# A minibinder against bacterial dihydrofolate reductase

The binder covers a patch of bacterial dihydrofolate reductase where hydrophobic side chains from helices and strands are bordered by loops and charged residues. It is a 64-residue design with three helices. All structures and outcomes here come from computational prediction, and none has been tested experimentally.

Target sequence: MRKVKYTVASSLDNFIARPDGAVDWLLNDGTDYGMAEFFKTIDAVLLGRKTYEFALAHSPKPKQKSKGQKAKGKRTSGTGMKSYVFSRTMKAGTDEDVNIISDNAGEFVGNLKSEAGKDIWLMGGGELAKSLFAENLVDEIGLNIHPILLGTGIQLFPDIGVQIDLELIEYKSHPNGCVQVTYRVKI

Starting binder: SYREEVLKAAVFFSEQKDIYLAMFEVYKYLLAVAEEKGEVDPDEHEAMVREATRIAQEKKRARQ

In the starting model, the binder's second helix lays I19, Y20, L21, M23, F24 and Y27 against the hydrophobic patch, while its first and third helices reach the edges. Each candidate mutates the current lead, initially the starting binder, and is compared with it.

## D18->Q/P42->S

This candidate underperforms by a wide margin in silico and has no reliable pose. In the lead, binder D18 sits in the loop before the second helix, against target V23, and P42 in the third helix makes no consistent contact. The mutations remove a charge and a backbone constraint together, so their effects cannot be separated.

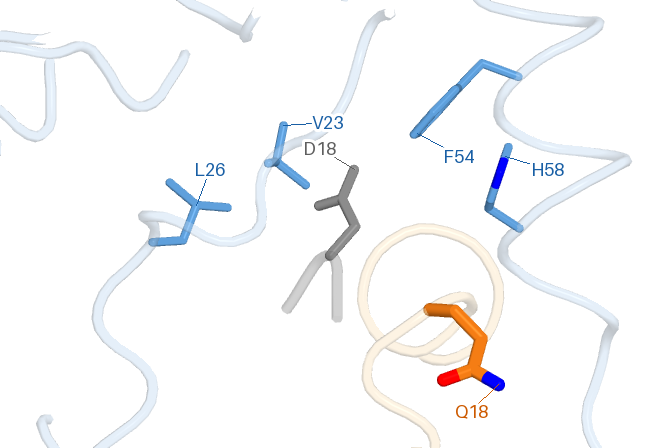
D18->Q laid onto the earlier design's pose near target V23, L26, F54 and H58, with the old side chain gray, the new one orange and target residues blue. The close-ups each come from a single predicted structure, whose polar contacts are dashed; the text follows the consensus of the predictions, so the two can differ.

## I19->V/Y29->E

The modelled interaction gets much weaker, and the binder cannot be placed with confidence. Both mutations lie in the second helix, where I19 rests on target N28 and Y33, and Y29 on target P62 and K63. Valine is shorter and less suited to helices, and glutamate lacks a ring to lay against proline, so either could be responsible.

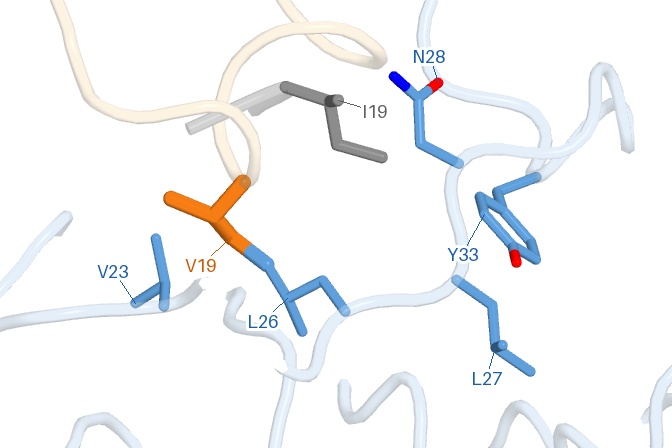
I19->V with target V23, L26, L27, N28 and Y33.

## K17->G/A56->Y

The pair far outperforms the starting binder in silico and becomes the current lead. Loop residue K17 only grazes target V23, whereas glycine lies lightly against target V23, D24 and L26. In the third helix, A56 has no regular partner and tyrosine just reaches target N28.

The binder also shifts: its Y2 settles on target P60, K61 and P62, its E46 moves away from the like charge of target E37, and its F12 and E35 lose contact with target P60 and T79, respectively. Glycine may let the loop turn more easily, although neither mutation is tested alone.

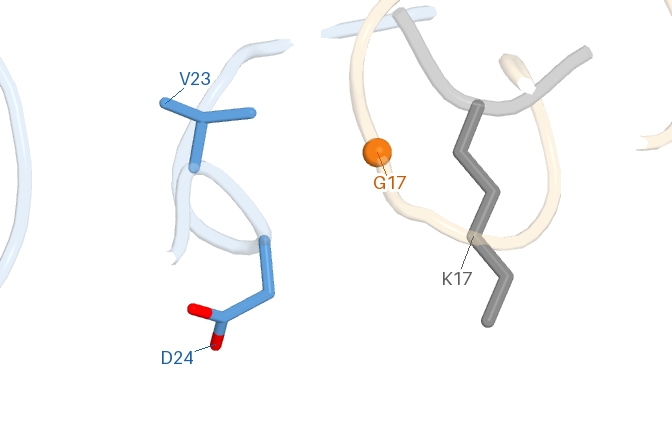
K17->G beside target V23 and D24.

## Y27->V/V40->I

With these mutations the candidate underperforms badly in silico, yielding no dependable pose. Binder Y27 in the second helix lies against target F39 and K40, while loop residue V40 only brushes target K40. Replacing a broad ring with a short, branched side chain seems the likelier cause, but isoleucine may contribute.

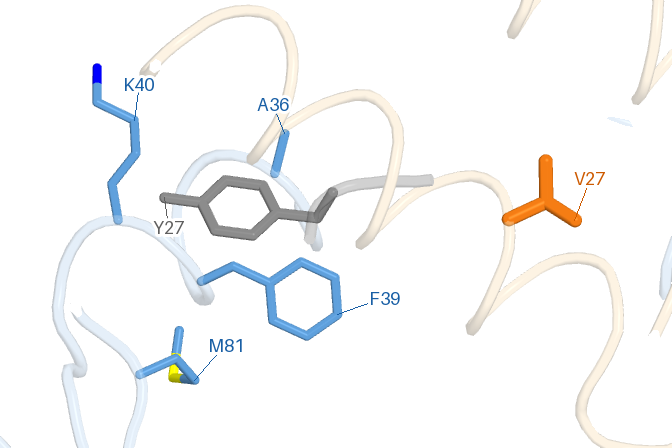
Y27->V laid onto the earlier design's pose, with target A36, F39, K40 and M81.

## E46->R

The modelled interaction gets stronger, and arginine is carried forward. Binder E46 in the third helix sits close to target D32, a like charge. Arginine forms salt bridges with target D32 and E37, so the gain plausibly comes from turning repulsion into attraction. Binder L31, P42 and H45 also gain packing on target M81, K40 and F39, respectively.

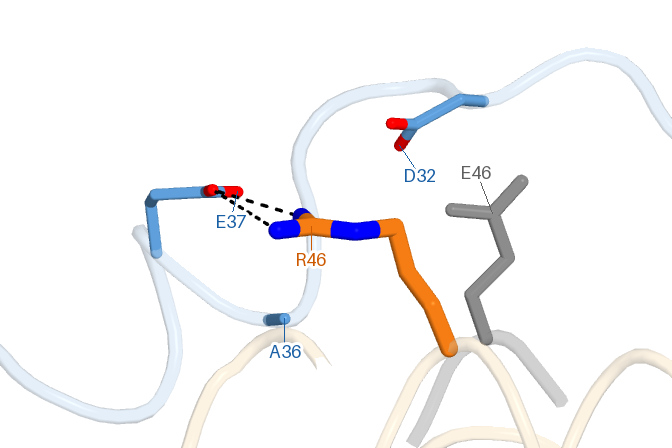
E46->R with target D32, A36 and E37.

## Y20->L/E35->L

A large weakening of the modelled interaction follows, with no trustworthy pose. Binder Y20 in the second helix fits among target A9, L26, Y33 and M35 and hydrogen-bonds to target N144. Leucine supplies neither the ring nor the hydroxyl. That probably matters more than changing loop residue E35, which lies against target K65, though the two are not separated.

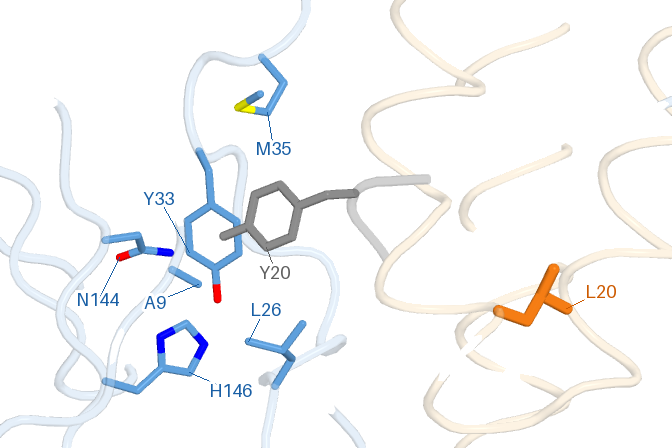
Y20->L laid onto the earlier design's pose, with target A9, L26, Y33, M35, N144 and H146.

## D18->Q

On its own, this mutation greatly underperforms the current lead in silico, and no convincing pose emerges. The lead's aspartate rests on target V23, but that contact does little to explain so large a loss. Aspartate often stabilizes the start of a helix, and glutamine may do this less well.

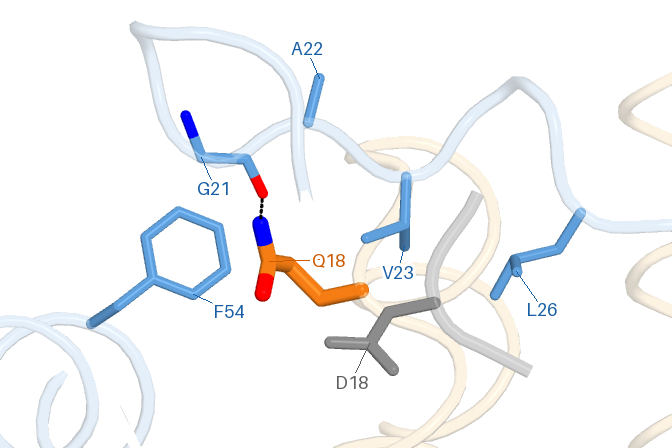
D18->Q with target G21, A22, V23, L26 and F54.

## S14->L/D18->Q

This combination outperforms the current lead in silico and replaces it. Binder Q18 keeps the contact with target V23 and extends to target F54. Position 14 in the first helix only skims target N28, as either serine or leucine. Binder M23 and R46 gain packing on target D32 and A36, respectively.

Leucine is the only difference from the previous candidate, so it is what makes Q18 workable. Its contacts do not show why, but its stronger preference for helices may steady the binder near the loop.

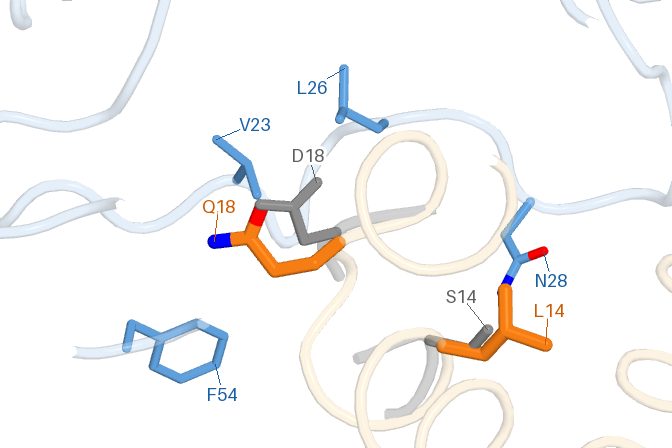
S14->L/D18->Q with target V23, L26, N28 and F54.

## K28->E/H45->W

Here the modelled interaction gets weaker. Binder K28 in the second helix is at the fringe of target T79, and glutamate instead lies against target K74. In the third helix, tryptophan adds target D32 and M35 to the histidine's contacts with A36 and F39. However, binder P42 and R46 lose their packing on target K40 and A36, respectively. The larger ring may displace its neighbours, though the charge reversal could also be at fault.

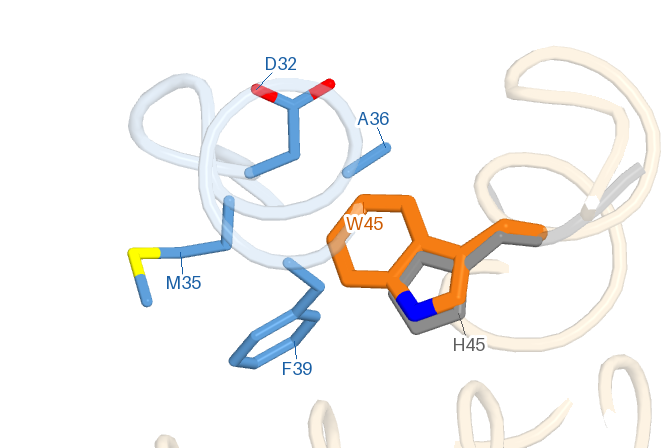
H45->W with target D32, M35, A36 and F39.

## I19->Q/K28->S

The candidate underperforms in silico. Binder I19 nestles against target L26, N28 and Y33, while glutamine keeps L26, gives up Y33 and hydrogen-bonds to N28 and the backbone of L27. Serine at binder position 28 loses the faint contact with target T79. Binder Y20 also moves toward target T7 and V8, leaving A9, L26 and its hydrogen bond to N144. The new polar contacts may not repay this disturbance, but neither mutation is isolated.

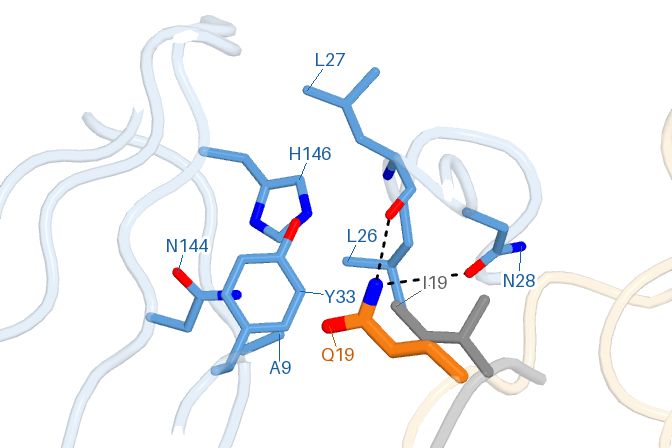
I19->Q with target A9, L26, L27, N28, Y33, N144 and H146.

## G17->I

Isoleucine makes the modelled interaction far weaker and leaves the binder's placement uncertain. The lead's glycine lies at the edge of target V23, D24 and L26. A branched side chain could crowd this spot or restrict the turn of the binder's loop.

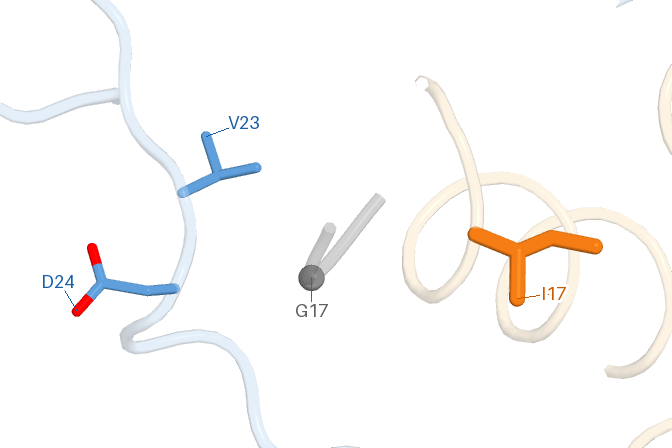
G17->I laid onto the earlier design's pose, beside target V23 and D24.

## F24->Y/E35->R

The pair performs about the same in silico, and the current lead stays. In the second helix, tyrosine keeps the phenylalanine's contacts with target F39, V45, M81, W121 and M123, suggesting that the pocket accepts a hydroxyl without rewarding it. Binder position 35 has no lasting contact with either charge, and binder Y27 loses its packing on target K40.

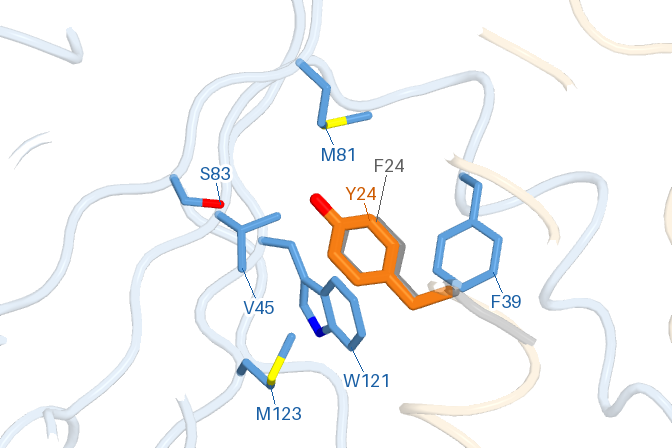
F24->Y with target F39, V45, M81, S83, W121 and M123.

## G17->A

Alanine underperforms glycine by a large margin in silico. It presses on target V23 and D24, which glycine only skirts, and the pose shifts. Binder I19, M23 and P42 lose their packing on target Y33, D32 and K40, respectively. Designs with lysine, isoleucine or alanine here all fare much worse than their glycine-bearing comparisons, suggesting that the loop prefers glycine's backbone freedom and lack of a side chain.

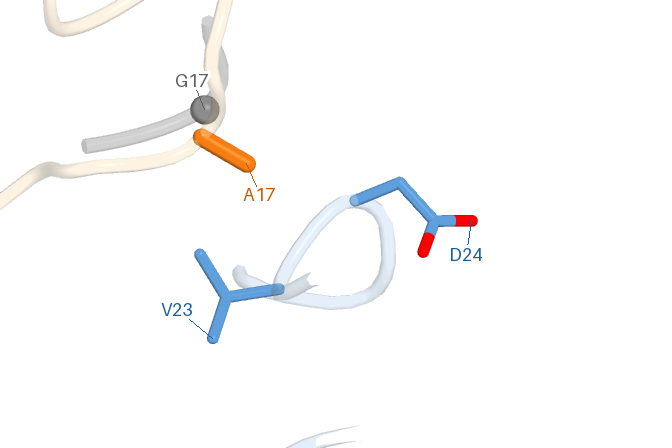
G17->A beside target V23 and D24.

## R46->M

Methionine weakens the modelled interaction. It lies against target D32 and A36 as arginine does, but cannot form the salt bridges to D32 and E37. Binder I19 also leaves target Y33, and Y20 trades target A9 and L26 for V8 and W121. With both glutamate and methionine doing worse than arginine, positive charge appears to be what this position needs.

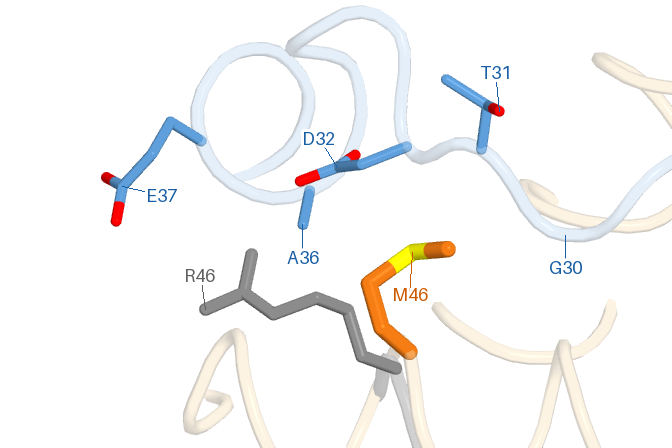
R46->M with target G30, T31, D32, A36 and E37.

## A32->V

The modelled interaction is essentially unchanged, so valine is not kept. Binder A32 in the second helix just meets target T79, and valine adds a glancing contact with G78. Binder E36 and Y56 gain packing on target K74 and N28, respectively, but these peripheral contacts seem to add little.

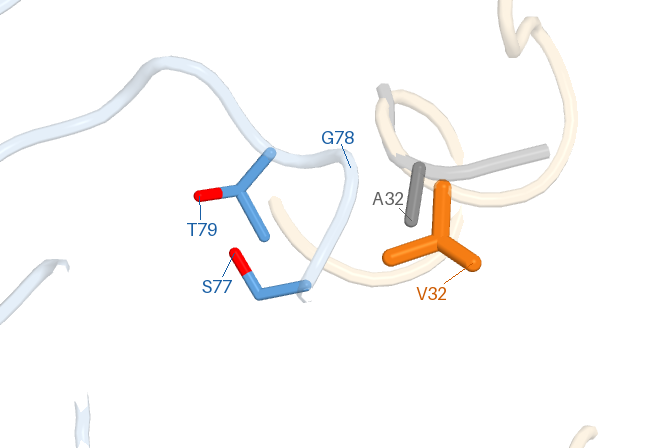
A32->V with target S77, G78 and T79.

## Y2->N/L14->M

This candidate roughly matches the current lead in silico and is not adopted. In the first helix, asparagine gives up the tyrosine's packing on target P60, K61 and P62, while methionine brushes target N28 as leucine does. The Y2 contacts therefore look dispensable, unless methionine offsets their loss.

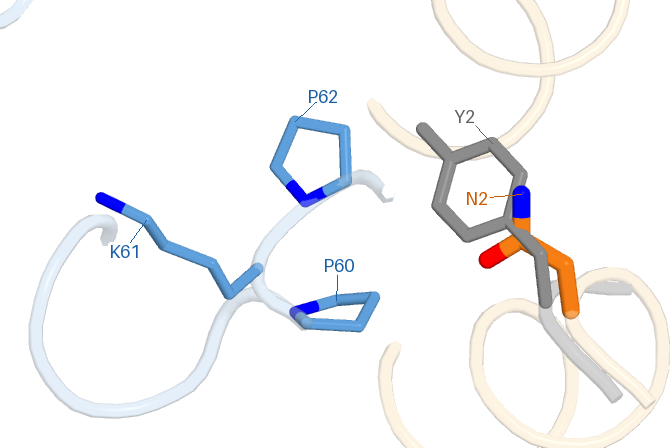
Y2->N with target P60, K61 and P62.

## The resulting design

The best design carries S14->L/K17->G/D18->Q/E46->R/A56->Y. It far outperforms the starting binder in silico, and its interface is predicted with confidence.

Final binder: SYREEVLKAAVFFLEQGQIYLAMFEVYKYLLAVAEEKGEVDPDEHRAMVREATRIYQEKKRARQ

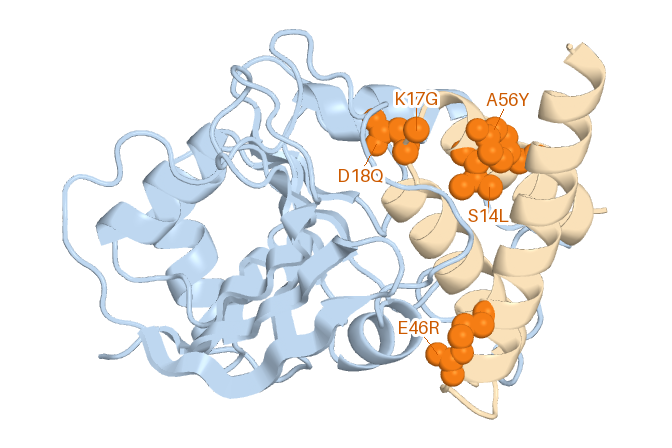
The whole final complex, with the target pale blue, the binder pale orange and side chains that differ from the start as orange spheres.

## What this target wants from a binder

The predictions favor a hydrophobic, aromatic face on the binder's second helix. Y20 packs on target A9, L26 and M35 and hydrogen-bonds to N144. Phenylalanine or tyrosine at position 24 fills the pocket of target F39, V45, M81, W121 and M123, and Y27 covers target F39, K40 and M81. Binder I19, L21 and M23 complete this face, while F12 and F13 in the first helix cover target F54 and H58.

Around that core, the models favor glycine at binder position 17 and arginine at 46, opposite target D32 and E37. Q18 is favored only alongside a change at position 14, where leucine works and methionine appears acceptable. Binder positions 2, 32 and 35 look tolerant.

The predictions argue against a side chain at 17, an acidic or neutral residue at 46, and Q18 together with S14. Shrinking I19, Y20 or Y27, making position 19 polar and enlarging H45 also look risky, although each was tried only with a second mutation. Extra local contacts bring no predicted benefit in the candidates where the rest of the interface loosens.